Fitting a minibinder to a DUF1127 protein from Tropicimonas

The binder covers a long helical surface of its target, a DUF1127 domain-containing protein from Tropicimonas. Much of this surface is hydrophobic, with arginines along the way, and the 81-residue minibinder lays two helices against it.

Target sequence: MSDLSSVNGSVSSSVFDVVRDVFGRIIDAFGAVETGVRRRNAYLELSQMSDEELADRGLTRVDIVSYVFDKVH

Starting binder: DKKDIILHIIMGNSEYAEDRLDEAESILEKLAKKDDDDAKKVAKVLMKIVKAAKKYIEKNFEILLDIIDKLDDDDDDDDDN

Backbone model:
């Protein structure tokens, strides 16, 4: 509690911290949407490959879901 | 099954995004309550930006749901040879 009292004199710094926090959350939100789109696209592409094409990439068909969630960001 | 996997991907990432923006709105509501005209101005501007971001994310989710519906191709279900 005393730390909050000592910060009262940094009003412009406090507003800047809020601005930074809000933009960080906006960036995180857009990043999550982009990751979702990238994962969906990767899943569709890999799901359409033949077993031979997957094997060329070191994958089996059962590996597709875990690969997408682990490696696609 | 394929549709369910894609829906899980999209819903999880969209829900995380909505939560981040809901948290940002709560923070800005607190900022707007300060007895400081500059803080109130900043909160108002950022709230407009956050609400625009939420609208964009919701529109993106609607588009992705429409694409998922088009993945329901029932012609491949026939066992006629």
């Amino acid at each position: 509690m005393s730390d909050l009292s000592s910060v009262n004199g940094s009003v412009s710094s406090s507003v800047f911290d809020v601005v930074r926090d809000v933009f960080g959350r906006i960036i995180d939100a857009f990043g999550a949407v982009e990751t979702g789109v990238r994962r969906r696209n990767a899943y569709l592409e890999l799901s359409q490959m033949s077993d031979e094409e997957l094997a060329d990439r070191g994958l089996t068909r059962v590996d597709i879901v875990s690969y997408v969630f682990d490696k696609v960001h | 099954d394929k549709k369910d996997i894609i829906l899980h991907i999209i819903m999880g990432n969209s829900e995380y995004a909505e939560d981040r923006l809901d948290e940002a709105e709560s923070i800005l509501e607190k900022l707007a309550k300060k007895d400081d005209d500059d803080a109130k101005k900043v909160a108002k501007v950022l709230m407009k930006i956050v609400k625009a971001a939420k609208k964009y994310i919701e529109k993106n989710f609607e588009i992705l749901l429409d694409i998922i519906d088009k993945l329901d191709d029932d012609d491949d279900d026939d066992d006629d040879n």

Nothing here is measured: the structures and every verdict on binding come from computation. Each step modifies the running best, initially the starting binder, and is compared with it. Replaced residues always belong to the binder, and the residues they touch belong to the target.

Step 1. What happens with leucine in place of Lys2, valine in place of Ile5, serine in place of Ala24 and isoleucine in place of Val42? In the first helix, Lys2 touches target Tyr43, Ile5 touches Tyr43 and Val65, and Ala24 touches Val22 and Arg25. Val42, in the second helix, meets Val15.

Prediction: The design ranks lower. Leu2 adds target Leu44 and Val5 keeps its partners, but Ser24 loses Arg25 and Ile42 only grazes the target. Looser packing may outweigh the gain.

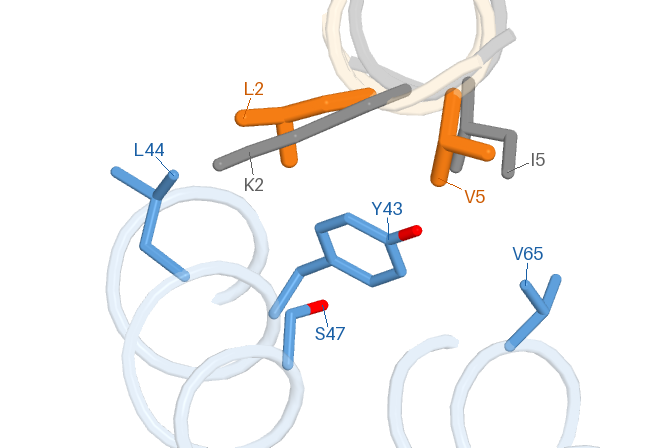
Leucine at 2 and valine at 5 near target Tyr43, Leu44, Ser47 and Val65, with old side chains gray, new ones orange and target residues blue. Dashes in these pictures mark polar contacts in a single prediction; the text counts only contacts that most of the models share.

Step 2. How does threonine in place of Leu46 fare? This second-helix leucine rests on target Val19, Val22 and Phe23.

Prediction: The replacement is predicted to be neutral and is not kept. Thr46 holds only Val22, but binder Ile49 picks up Phe23, which may compensate.

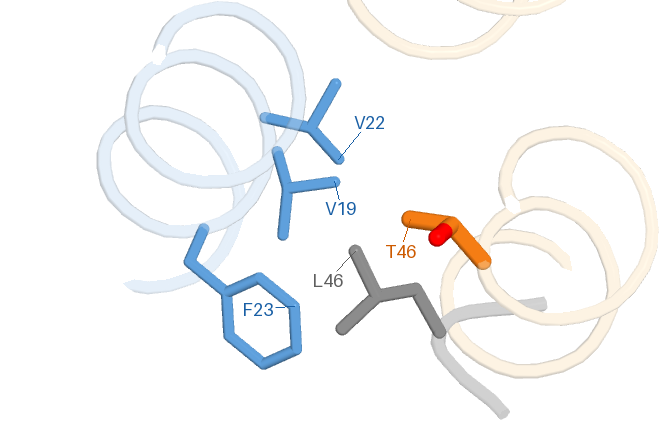
Threonine at 46 with target Val19, Val22 and Phe23.

Step 3. What about arginine in place of Ile9, methionine in place of Tyr16, tryptophan in place of Ala53 and glutamate in place of Leu64? Ile9 lies against target Gly36, Arg39 and Phe69, Tyr16 against Ala32, and Ala53 against Phe30. Leu64 brushes Arg40.

Prediction: This variant is predicted to bind worse. Met16 keeps Ala32, Trp53 adds Ile26 and Glu64 meets Gly36, but the binder shifts and its first helix leaves target Tyr43. Arg9 sits near Arg39, so repulsion may contribute.

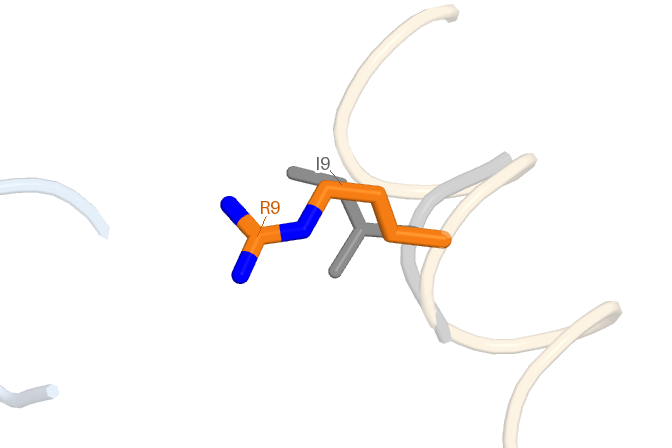
Arginine at 9, with the old binder laid onto the new pose and no target residue close enough to draw.

Step 4. What does isoleucine in place of Asn60 do? This second-helix asparagine has only a faint contact with target Val33.

Prediction: The design ranks far higher and becomes the running best. Ile60 and binder Phe61 now both sit against Val33, although binder Ile57 leaves it and Asn13 loses a hydrogen bond to the target Ala32 backbone. A branched hydrocarbon probably covers this valine better than a polar amide does.

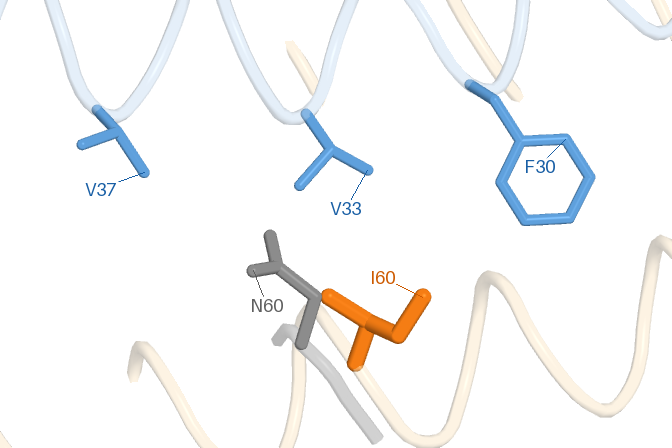
Isoleucine at 60 with target Phe30, Val33 and Val37.

Step 5. What follows from valine in place of Ile10, serine in place of Ala24, valine in place of Ile49 and tyrosine in place of Phe61? Ile10 touches target Gly36, Ala24 touches Val22 and Arg25, Ile49 grazes Phe23 and Ile26, and Phe61 meets Val33.

Prediction: The combination is predicted to be strongly deleterious. Tyr61 keeps Val33, but Val10 has no steady partner, Ser24 again loses Arg25 and Val49 only brushes Ile26. Several packing losses may add up.

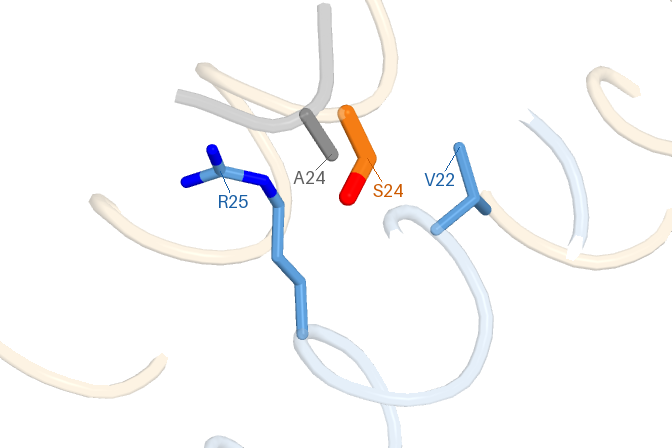
Serine at 24 with target Val22 and Arg25.

Step 6. How does glutamine in place of Ile9 compare? In the running best, this isoleucine contacts target Gly36, Arg39, Tyr43 and Phe69.

Prediction: Alone, the replacement is predicted to make binding far worse. Gln9 retains only Phe69, and binder Lys2 and Ile5 leave Tyr43. Since glutamine is uncharged, the site seems to need hydrophobic packing, beyond simply avoiding repulsion.

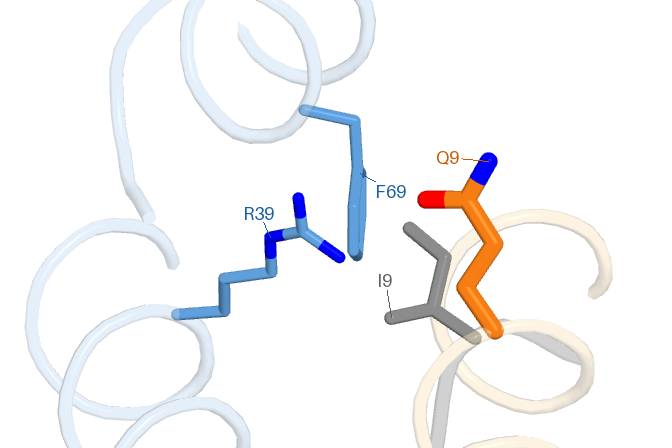
Glutamine at 9 with target Arg39 and Phe69, the old binder laid onto the new pose.

Step 7. What about leucine in place of Ile6, which lies against target Arg40, Tyr43 and Leu44?

Prediction: The rank is about the same, and Ile6 stays. Leu6 keeps all three partners, suggesting that either branching pattern fits.

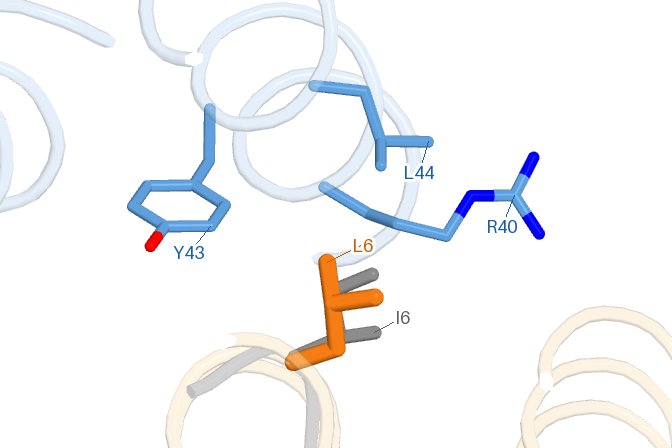
Leucine at 6 with target Arg40, Tyr43 and Leu44.

Step 8. What happens with glutamine in place of Tyr16, a first-helix residue resting on target Ala32?

Prediction: The effect is predicted to be neutral, so Tyr16 remains. Gln16 hardly reaches Ala32, while binder Asn13 regains its hydrogen bond to that residue's backbone. The ring appears dispensable.

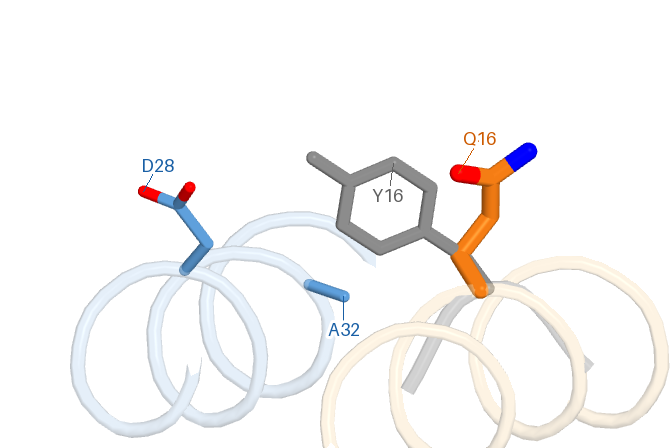
Glutamine at 16 with target Asp28 and Ala32.

Step 9. What comes of alanine in place of Ile5, leucine in place of Ile6, glutamate in place of Asn13 and leucine in place of Ala53? Ile5 touches target Tyr43 and Val65, and Ile6 touches Arg40, Tyr43 and Leu44. Asn13 meets Ala32, Thr35 and Gly36, and Ala53 meets Phe30.

Prediction: This design ranks far lower. Leu6 keeps its partners, Glu13 forms a salt bridge with Arg39 and Leu53 adds Ile26. Ala5, however, loses Tyr43 and only skims Val65, making it a plausible but unproven cause.

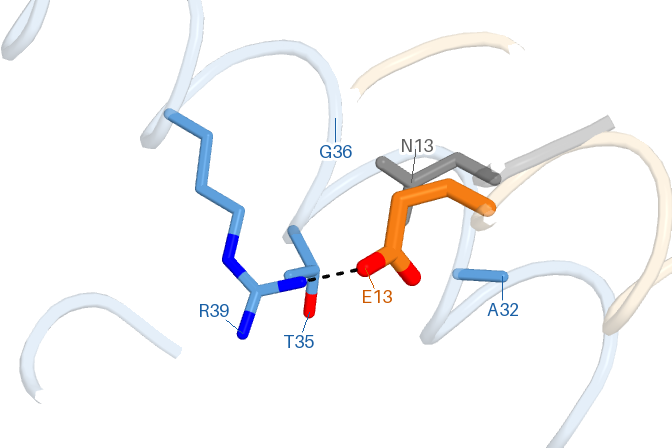
Glutamate at 13 with target Ala32, Thr35, Gly36 and Arg39.

Step 10. What about lysine in place of Ile9, aspartate in place of Asn13, arginine in place of Leu21 and arginine in place of Ile60? Ile9 contacts target Gly36, Arg39, Tyr43 and Phe69, and Asn13 contacts Ala32, Thr35 and Gly36. Leu21 covers Ile26 and Ala29, and Ile60 covers Val33.

Prediction: The variant is predicted to bind far worse. Arg60 reaches Val33 and Val37, but Lys9 faces the like charge of Arg39, Asp13 merely brushes Ala32 and Arg21 has no steady contact. Charges probably suit the hydrophobic sites at 9 and 21 poorly.

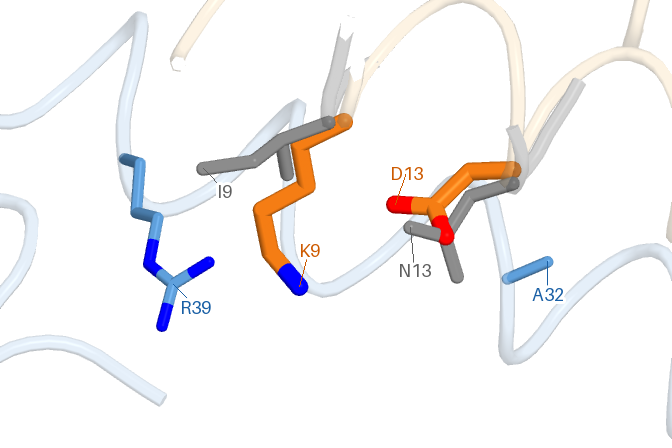
Lysine at 9 and aspartate at 13 with target Ala32 and Arg39, the old binder laid onto the new pose.

Step 11. What results from leucine in place of Ile6, alanine in place of Arg20, arginine in place of Glu23 and leucine in place of Tyr56? Ile6 touches target Arg40, Tyr43 and Leu44. Arg20 lies against Asp28 and the like-charged Arg25, Glu23 forms a salt bridge with Arg25, and Tyr56 meets Phe30.

Prediction: The set is predicted to be deleterious. Leu6 and Leu56 keep their partners, and Ala20 still touches Arg25. Arg23 swaps attraction to Arg25 for repulsion, which may cancel any relief from removing binder Arg20.

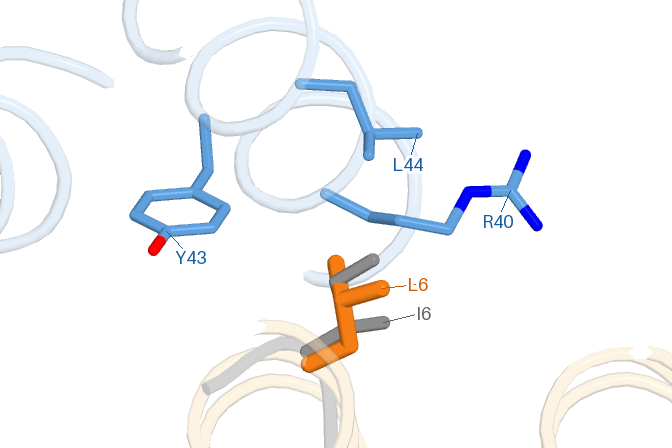
Leucine at 6 beside target Arg40, Tyr43 and Leu44.

Step 12. What happens with glutamate in place of Asn13, asparagine in place of Arg20, serine in place of Asp36 and arginine in place of Lys44? Asn13 touches target Ala32, Thr35 and Gly36, and Arg20 touches Arg25 and Asp28. Binder Asp36, in a loop, and Lys44, in the second helix, have no steady target contact.

Prediction: The design is predicted to bind better, and all four replacements carry forward. Glu13 keeps the old contacts and adds a salt bridge to Arg39, while Asn20 hydrogen-bonds to Arg25, though binder Glu23 loses its salt bridge there. Ser36 and Arg44 stay off the interface. A better match to the target's arginines is the likely reason, but no replacement is isolated, and Glu13 also appears in the much lower-ranked step 9.

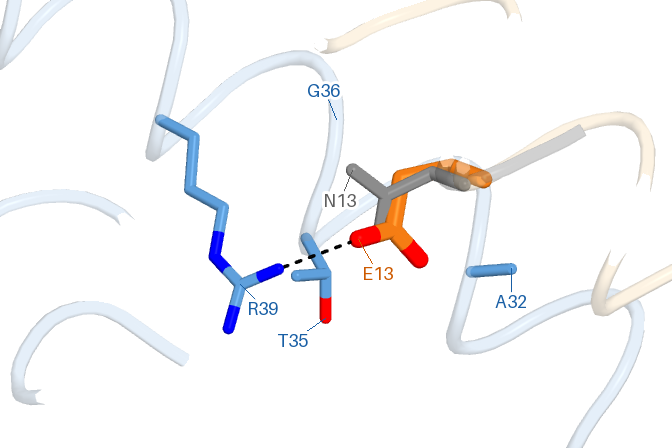
Glutamate at 13 beside target Ala32, Thr35, Gly36 and Arg39.

Step 13. How do valine in place of Ile5, glycine in place of Ala17, phenylalanine in place of Leu21 and alanine in place of Val42 fare? Ile5 touches target Tyr43 and Val65, Ala17 touches Ala29, Leu21 touches Ile26 and Ala29, and Val42 touches Val15.

Prediction: Together they rank lower. Val5 keeps its partners, but Phe21 loses Ile26, and Gly17 and Ala42 make only glancing contacts. Thinner packing may be responsible, and glycine also tends to destabilize helices.

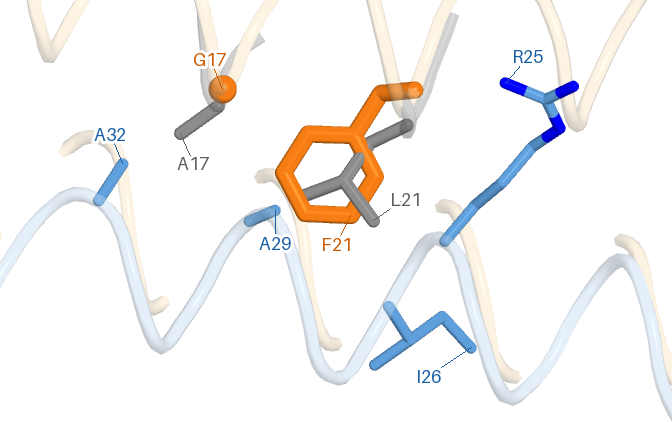
Phenylalanine at 21 and glycine at 17 with target Arg25, Ile26, Ala29 and Ala32.

Step 14. What about leucine in place of Lys2, serine in place of Glu13, tyrosine in place of Val42 and tryptophan in place of Ile57? Lys2 meets target Tyr43, and Glu13 touches Ala32, Thr35 and Gly36 while pairing with Arg39. Val42 meets Val15, and Ile57 meets Ala29 and Phe30.

Prediction: The design ranks far lower. Its placement on the target is too uncertain for contacts to explain why. Serine cannot form the salt bridge, and two large rings might crowd the interface.

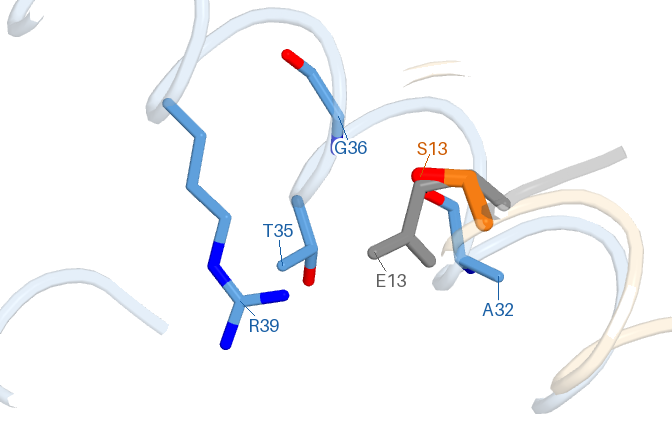
Serine at 13 with target Ala32, Thr35, Gly36 and Arg39.

Step 15. What follows from isoleucine in place of Ala17, glutamine in place of Asn20, glycine in place of Ile27 and asparagine in place of Leu64? Ala17 touches target Ala29, Asn20 hydrogen-bonds to Arg25, Ile27 covers Val18 and Arg25, and Leu64 covers Val37.

Prediction: Binding is predicted to be worse. Ile17 adds Ala32 and Val33, Gln20 keeps the hydrogen bond and Asn64 makes one to Arg40. Yet Gly27 scarcely reaches Val18, and Val37 loses its leucine partner, so lost hydrophobic cover may dominate.

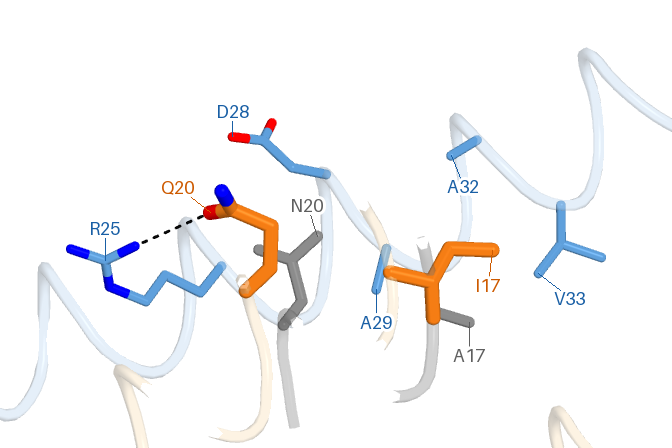
Isoleucine at 17 and glutamine at 20 with target Arg25, Asp28, Ala29, Ala32 and Val33.

Step 16. What comes of valine in place of Ile10, valine in place of Leu46, isoleucine in place of Val50 and lysine in place of Leu64? Ile10 touches target Gly36, Leu46 touches Val19, Val22 and Phe23, Val50 touches Ile26, and Leu64 touches Val37.

Prediction: The variant ranks lower. Val10 keeps Gly36, Val46 holds only Phe23 and Ile50 adds Val22. Lys64 gives up Val37 and grazes the like-charged Arg40. Because a smaller residue at 46 is tolerated in step 2, position 64 is the likelier suspect.

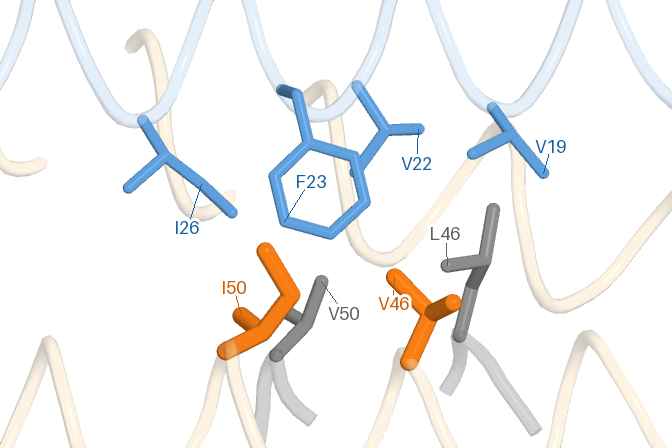
Valine at 46 and isoleucine at 50 with target Val19, Val22, Phe23 and Ile26.

The best design overall comes from step 12 and carries Glu13, Asn20, Ser36, Arg44 and Ile60. It ranks far higher than the start, and its interface is predicted with confidence.

Final binder: DKKDIILHIIMGESEYAEDNLDEAESILEKLAKKDSDDAKKVARVLMKIVKAAKKYIEKIFEILLDIIDKLDDDDDDDDDN

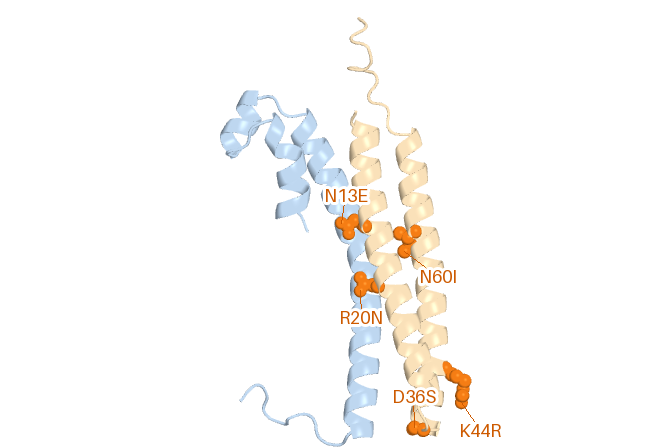
The final complex, with the target pale blue, the binder pale orange and side chains that differ from the start as orange spheres.

For this target, the predictions favor continuous hydrophobic cover. The clearest evidence is for isoleucine at binder position 9, against target Arg39 and Phe69, and at 60, against Phe30 and Val33. Grouped replacements more tentatively support Ile5 on target Tyr43 and Val65, Leu21 on Ile26 and Ala29, Ile27 on Val18, and Leu64 on Val37. Binder positions 6, 16 and 46 tolerate the single replacements tried.

Beside the target's arginines, the predictions favor glutamate at 13 for Arg39 and a neutral hydrogen-bonding amide at 20 for Arg25, as a pair whose separate contributions are unknown. They disfavor polar or charged side chains at 9 and, less certainly, new positive charges near target arginines, glycine in the first helix, and trimming several packing side chains at once.